Q: The target is a plasmid stabilization protein from Azospirillaceae, with this sequence: MNYSVAPLVLDDLDEIYAYVEDIEDENGADVVIDDLYNAFAKISSSPGMGHRRQDLTDHDVFFWTALKRYAVVYRKTSPIAIVRVIPWRRMEPVLLTAAGGFRI

The starting nanobody, numbered sequentially along its chain, is: QVQLVESGGGLVQPGGSLRLSCAASGFNVRFYVMAWFRQAPGKEREGVSWLAAAGDSTTYVDSVKDRFTISRHNANNTVYLQMNMLKPEDTAIYYCAAFAGNYNVRSPEAYDYWGQGTQVTVSS

Predicted starting complex, target first:
């Protein structure tokens, strides 16, 4: 239940919201955001359930798939730090160079 | 520019009602824990009510439970506090606050953004 949300995640969520709203409607977008926040809570309760992706980044971050399509990227800090939320179809290493304070 | 602006405070008799508004600009209220705090003269600022990010989950301190209701209207980017059955002990400056996280939400130190406050006075 203890997590923080990095500033970039708010931009990620805005982008996801806008996309889902355009494809479905406001209710569909609200449901997706609610489910992502439920995933954040689940990760904070069981932070070991994610996995590393050394092919994407050398940073000390973990990946969990939410809704079968979104990579929730987090650090195992206290509290757990949610650093990005990126659709897997758009995932690429350059997105992770700015994630979650790696570039202060 | 991030801004929180409270309104709706005033003088009301015991047993009366008020509805506080917190209009947000510069960020989306649905992505933040939104909270109301209050500070009575000579006392520390204390939490009153919390609205979780994204959902409709709400929490209240025991002293206002069943009398106060926090809500969010996403289209207006506004958070409300409906206050019913007001008591003299509810007299305080009420502050709206926002936090992009889910830890220490009861602590004022967790909150990134604050309004300037609105005075609520409950008196005969």
């Amino acid at each position: 239940m203890n997590y923080s949300v990095a500033p970039l995640v708010l931009d990620d969520l805005d982008e996801i919201y806008a996309y889902v709203e355009d494809i479905e409607d406001e209710n569909g977008a609200d449901v997706v955001i609610d489910d992502l926040y439920n995933a954040f809570a689940k990760i904070s309760s069981s932070p070991g359930m994610g996995h590393r992706r050394q092919d994407l980044t050398d940073h000390d971050v973990f990946f969990w798939t939410a809704l079968k399509r979104y990579a929730v990227v987090y650090r195992k800090t206290s509290p757990i730090a949610i650093v990005r939320v990126i659709p897997w179809r758009r995932m690429e290493p350059v997105l992770l160079t700015a994630a979650g304070g790696f570039r202060i | 520019q991030v801004q929180l602006v409270e309104s709706g405070g005033g003088l009301v008799q015991p047993g009366g009602s008020l509805r506080l508004s917190c209009a947000a600009s510069g960020f989306n209220v649905r992505f933040y824990v939104m909270a109301w705090f209050r500070q009575a003269p000579g006392k520390e600022r204390e939490g009153v009510s919390w609205l979780a990010a994204a959902g409709d989950s709400t929490t209240y301190v025991d002293s206002v439970k069943d009398r106060f209701t926090i809500s969010r209207h996403n289209a207006n980017n506004t958070v409300y506090l409906q206050m019913n059955m007001l008591k003299p002990e509810d007299t305080a400056i009420y502050y709206c606050a926002a936090f992009a996280g889910n830890y220490n939400v009861r602590s004022p130190e967790a909150y990134d953004y604050w309004g300037q406050g609105t005075q609520v006075t409950v008196s005969s």

A: All structures and binding effects here are computed predictions, not measurements.

Q: What do R30E in CDR1 and A54V and G55A in CDR2 do together?

A: This mutant is predicted to bind worse. In the parent sequence, the binder's Arg30 contacts the target's Tyr17 and forms a salt bridge with its Asp30. Ala54 rests against target Ile33, Asp34 and Tyr37, and Gly55 grazes Asp34. The mutant has no reliable placement. Glutamate may repel the aspartates, but the swaps cannot be judged separately.

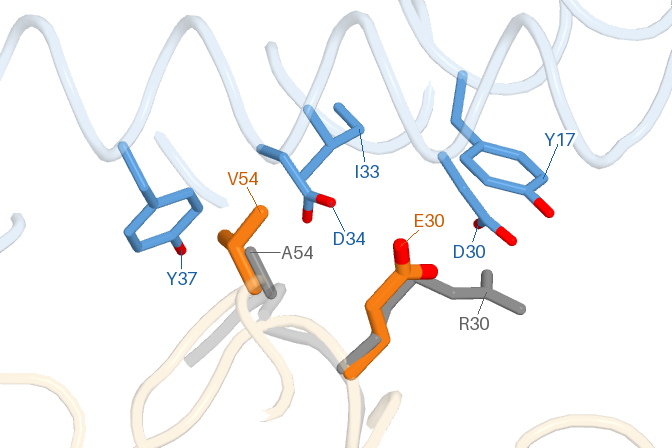
A54V and R30E are laid onto the parent's pose near target Tyr17, Asp30, Ile33, Asp34 and Tyr37, with old side chains gray, new ones orange and the target blue. Each close-up shows one of several predicted models, with close polar atoms joined by dashes; only those that persist from model to model count as bonds in the text.

Q: What about Y103N, in CDR3?

A: It is predicted to bind worse. The binder's Tyr103 lies against target Asn2, Tyr3, Ser4 and Pro79, and with asparagine the complex becomes uncertain. The smaller, polar side chain probably covers these loop residues less well.

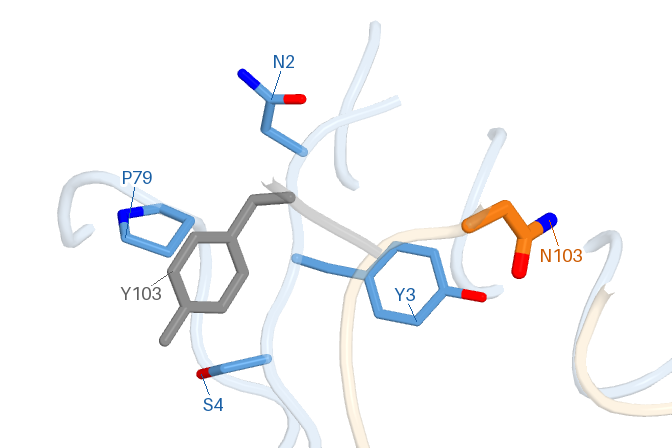
Y103N is overlaid on the parent's pose beside target Asn2, Tyr3, Ser4 and Pro79.

Q: And A54G alone?

A: This one is predicted to bind far better and becomes the parent sequence. Where alanine presses on target Ile33, Asp34 and Tyr37, glycine only brushes the last two. The binder's Arg30 leaves Tyr17, settles against Asp30 and Ile33, and adds a salt bridge to Asp34. Removing the methyl group seems to let the binder sit more comfortably on this helical surface.

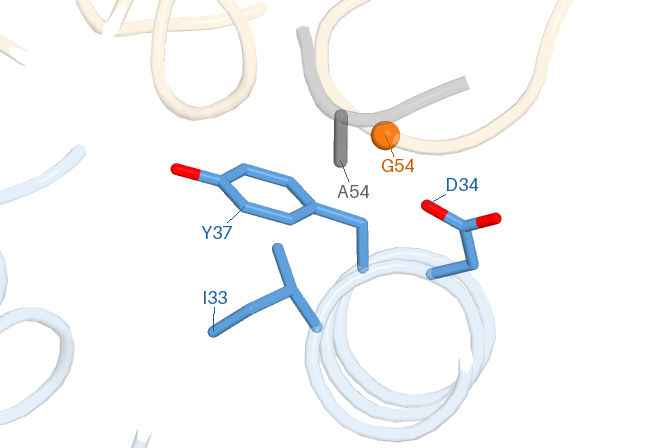
A54G is shown with target Ile33, Asp34 and Tyr37.

Q: How does Y103I fare?

A: The mutant is predicted to bind far worse. Isoleucine keeps none of tyrosine's contacts steadily, and the neighboring Asn102 trades its hydrogen bond to the target's Met1 backbone for one to the Tyr3 backbone. With this CDR3, isoleucine apparently does not settle against the target.

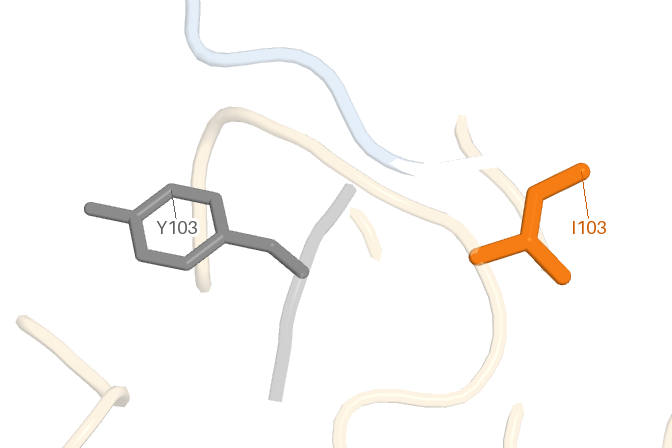
Y103I is shown with the old binder laid onto the new pose.

Q: What happens with Y32W, in CDR1?

A: It is predicted to bind far worse. The binder's Tyr32 leans on target Leu10, whereas the tryptophan version has no dependable pose. The double ring may be too large for the space.

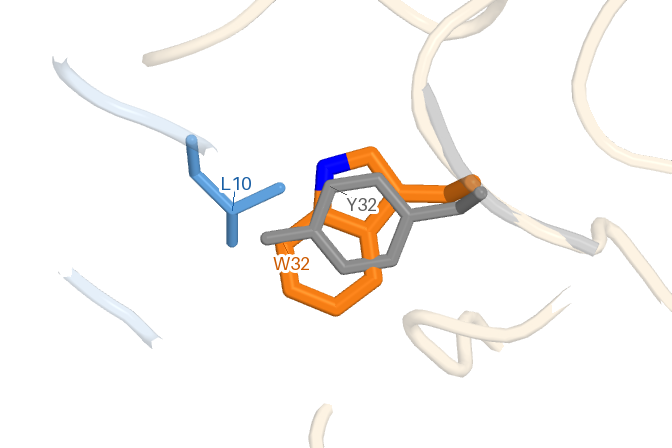
Y32W is shown beside target Leu10.

Q: What do N28D, R30P and G55W do?

A: Together they are predicted to bind far worse, with no clear docking. The binder's Asn28 only skims target Tyr17, but Arg30 pairs with Asp30 and Asp34, and the Gly55 backbone hydrogen-bonds to Asp34. Proline cannot form those salt bridges, and tryptophan could crowd the helix; either might explain the result.

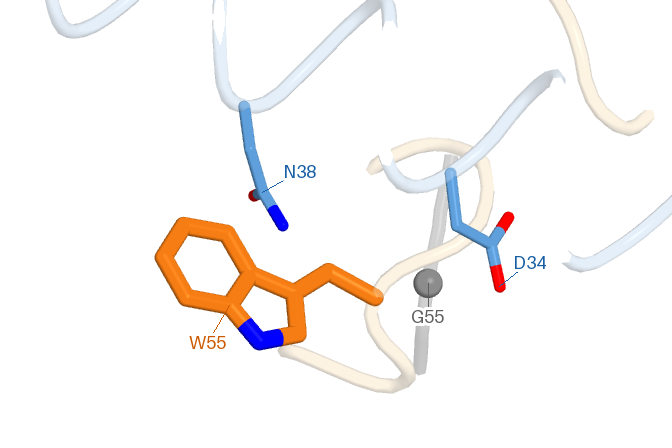
G55W is laid onto the parent's pose near target Asp34 and Asn38.

Q: And F31A with G55L and Y103V?

A: This combination is predicted to bind far worse, and its placement is unresolved. The binder's Phe31 nestles among target Leu13, Asp14, Tyr17 and Ile33, a space alanine would probably leave unfilled. The mutant also adds bulk beside Asp34 and removes the ring next to Pro79, so the cause is shared or unknown.

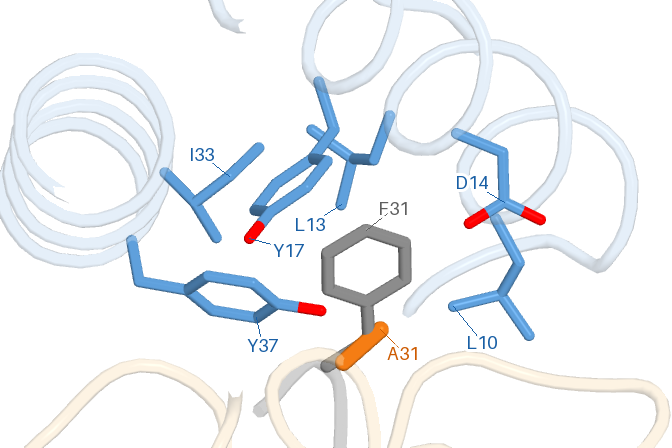
F31A is shown among target Leu10, Leu13, Asp14, Tyr17, Ile33 and Tyr37.

Q: What comes of F27K, F31Y and Y103D?

A: The mutant is predicted to bind better, and all three swaps enter the parent sequence. The binder's Phe27 has no lasting contact, while Lys27 lies along target Leu10 and forms salt bridges with Asp11 and Asp14. Tyr31 keeps most of phenylalanine's packing, exchanges Tyr17 for Leu10, and hydrogen-bonds to the side chain and backbone of Asp14. Asp103 hydrogen-bonds to Asn2 and still touches Pro79, but gives up Tyr3 and Ser4.

A positive charge and a hydroxyl suit this acidic helix, which may offset the lost CDR3 packing, though no swap is tested alone.

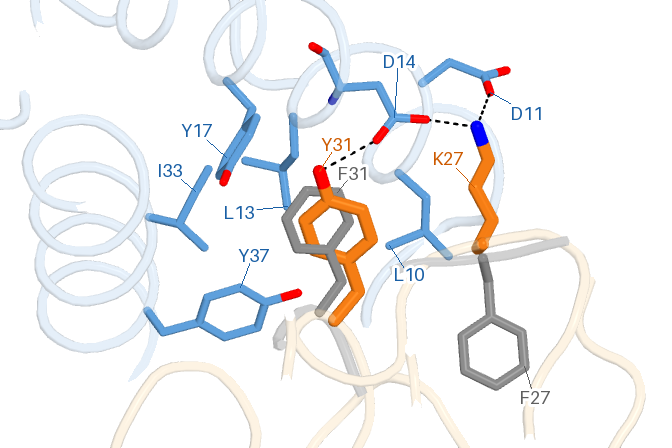
F31Y and F27K are shown with target Leu10, Asp11, Leu13, Asp14, Tyr17, Ile33 and Tyr37.

Q: What about R30L, G54M and G101W?

A: That mutant is predicted to bind far worse, without a trustworthy pose. Leucine cannot keep Arg30's salt bridge to target Asp30. The binder's Gly54 lightly meets Asp34 and Tyr37, and its Gly101 runs past Tyr3, Ser4 and Val5. Large side chains at either place could push the proteins apart.

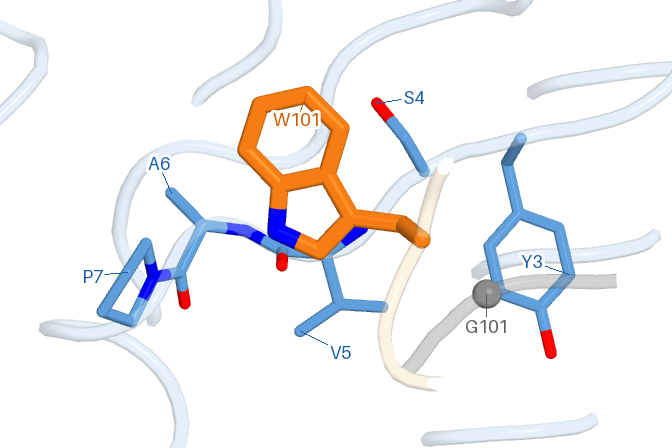
G101W is overlaid on the parent's pose near target Tyr3, Ser4, Val5, Ala6 and Pro7.

Q: What does A100S do in CDR3?

A: It is predicted to bind far worse. The binder's Ala100 sits against target Val5, and their backbones share a hydrogen bond. Serine loses both interactions and only grazes Ser4, Val5 and Leu10, although Asn102 regains a bond to Met1. A hydroxyl seems poorly suited to this nonpolar spot.

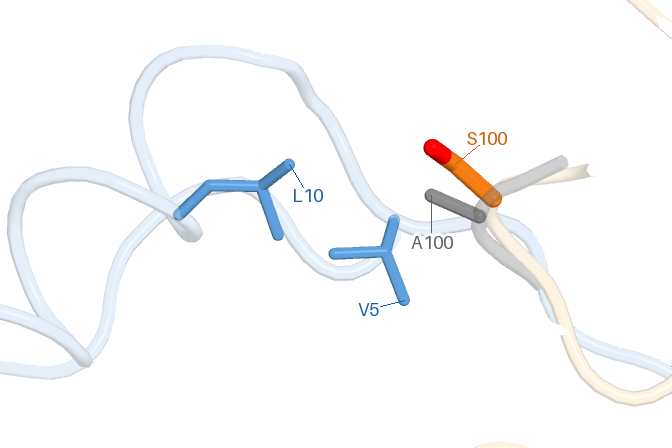
A100S is shown beside target Val5 and Leu10.

Q: And Y32F, G101S and D103I together?

A: This mutant is predicted to bind better and takes over as the parent sequence. The binder's Phe32 keeps the contact with target Leu10. Ser101, unlike glycine, rests on Ser4 and hydrogen-bonds to the Val5 backbone. Ile103 gives up aspartate's hold on Asn2 but covers Tyr3, Ser4 and Pro79, while Ala100 regains Leu10.

Isoleucine at 103 fares badly in the earlier single swap, so its fit seems to depend on its surroundings. Ser101 may help position the loop, but that is not isolated.

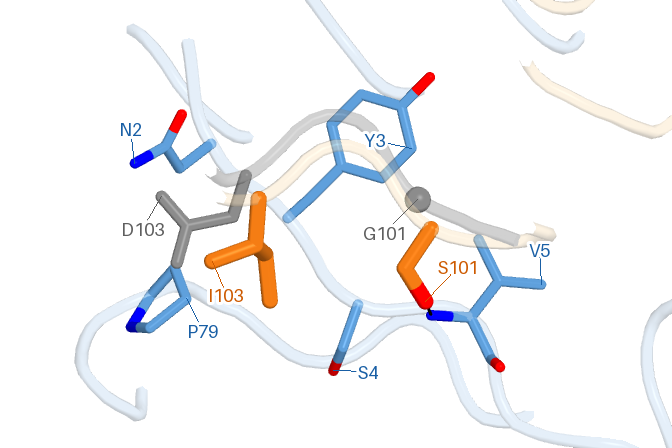
D103I and G101S are shown with target Asn2, Tyr3, Ser4, Val5 and Pro79.

Q: How about Y31I?

A: The result is predicted to bind far worse. Isoleucine still touches target Leu10, Leu13, Asp14 and Ile33, but loses tyrosine's hydrogen bonds to Leu13 and Asp14. The binder shifts, breaking the salt bridges from its Lys27 to Asp14 and its Arg30 to Asp34, despite new contacts from Asn28. Nonpolar bulk alone appears insufficient; the ring and its hydroxyl probably hold CDR1 in place.

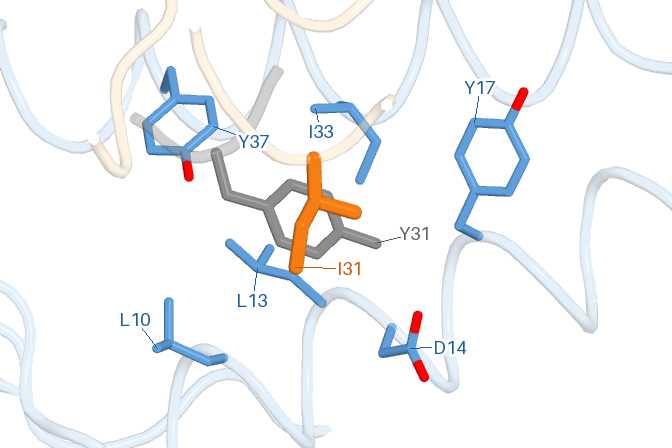
Y31I is shown among target Leu10, Leu13, Asp14, Tyr17, Ile33 and Tyr37.

Q: What happens with G54P?

A: With proline, the design is predicted to bind far worse and has no settled orientation. The binder's Gly54 lies close to target Asp34 and Tyr37. Proline adds bulk and restricts the backbone, and even alanine does worse than glycine here, which suggests there is little room.

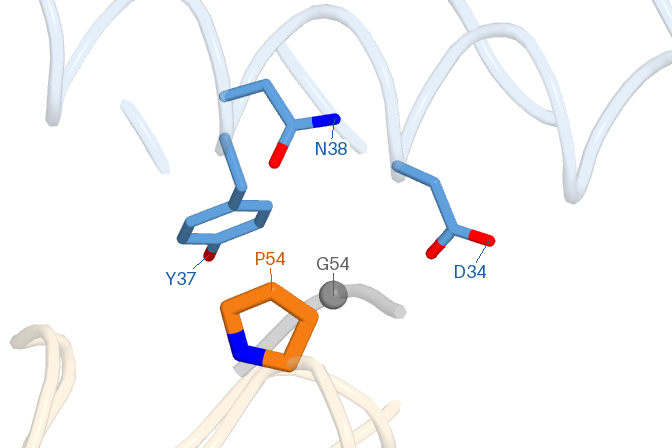
G54P is shown near target Asp34, Tyr37 and Asn38.

Q: What do F32Y, V33T and N102K do?

A: They give a mutant predicted to bind far worse, with an uncertain complex. Tyrosine at binder position 32 already contacts target Leu10 in earlier parents, and Val33 has no regular contact. Asn102 hydrogen-bonds to the backbones of target Met1 and Tyr3 and rests against Tyr3. Disturbing it is a plausible cause, though the other swaps may contribute.

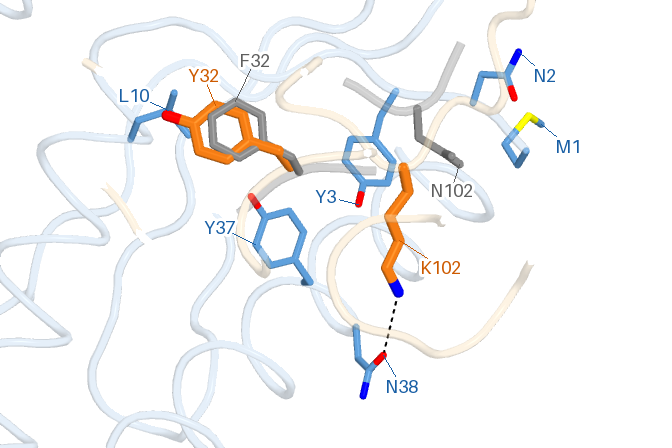
N102K and F32Y are shown with target Met1, Asn2, Tyr3, Leu10, Tyr37 and Asn38.

Q: And R30N, G54R and S101W?

A: This set is predicted to bind far worse, and no convincing pose emerges. Asparagine lacks the charge that pairs the binder's Arg30 with target Asp30 and Asp34. Arginine at 54 may crowd the helix, and tryptophan removes the serine that fits against target Ser4 and Val5. Any of these could be responsible.

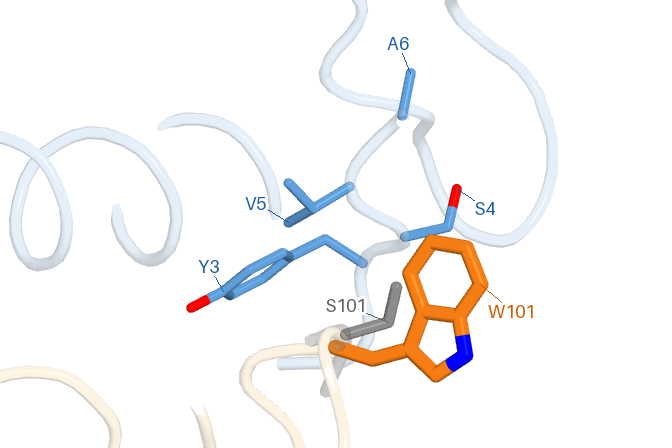
S101W is laid onto the parent's pose beside target Tyr3, Ser4, Val5 and Ala6.

Q: What about Y31R, F32I and G54P?

A: The mutant is predicted to bind far worse, again without a reliable placement. It removes the binder's rings beside target Leu10, Leu13 and Ile33. Because G54P alone has a similar outcome, this says little about the other swaps.

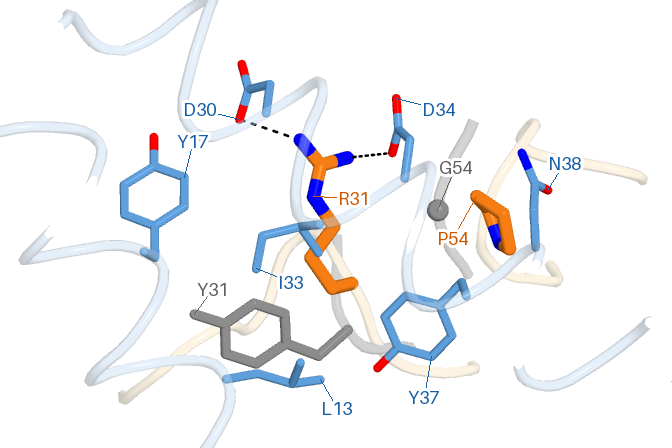
Y31R and G54P are shown with target Leu13, Tyr17, Asp30, Ile33, Asp34, Tyr37 and Asn38.

Q: Which design comes out best overall?

A: The one carrying F27K, F31Y, Y32F, A54G, G101S and Y103I is predicted to bind far better than the start, with a confidently modelled interface. Its sequence is: QVQLVESGGGLVQPGGSLRLSCAASGKNVRYFVMAWFRQAPGKEREGVSWLAAGGDSTTYVDSVKDRFTISRHNANNTVYLQMNMLKPEDTAIYYCAAFASNINVRSPEAYDYWGQGTQVTVSS

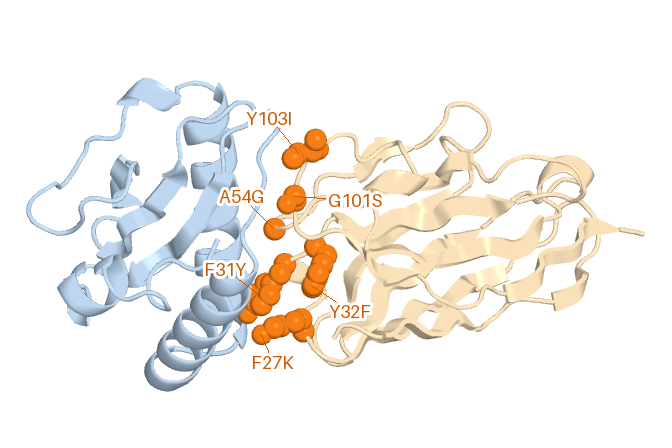
The final complex has the target in pale blue, the binder in pale orange and the changed side chains as orange spheres.

Q: What does this target want from a binder?

A: The predictions favor positive side chains facing its acidic helices: Lys27 for target Asp11 and Asp14, and Arg30 for target Asp30 and Asp34. Between them, binder position 31 suits tyrosine, which packs among Leu10, Leu13 and Ile33 while hydrogen-bonding to Asp14. Position 32 suits a single ring against Leu10. In CDR2, glycine is favored at 54, with Ala53 against target Tyr37 and the Gly55 backbone bonded to Asp34.

Along the target's N-terminal stretch, the predictions favor nonpolar Ala100, with Ser101 and Asn102 hydrogen-bonding to the target backbone. Position 103 works by covering target Pro79 and its neighbors, with isoleucine fitting only in the final setting.

Single swaps argue against alanine or proline at 54, isoleucine at 31, tryptophan at 32, serine at 100 and asparagine at 103. Losing Arg30 or Asn102, or adding bulk at 55 or 101, also looks unfavorable, though that evidence comes only from combined swaps.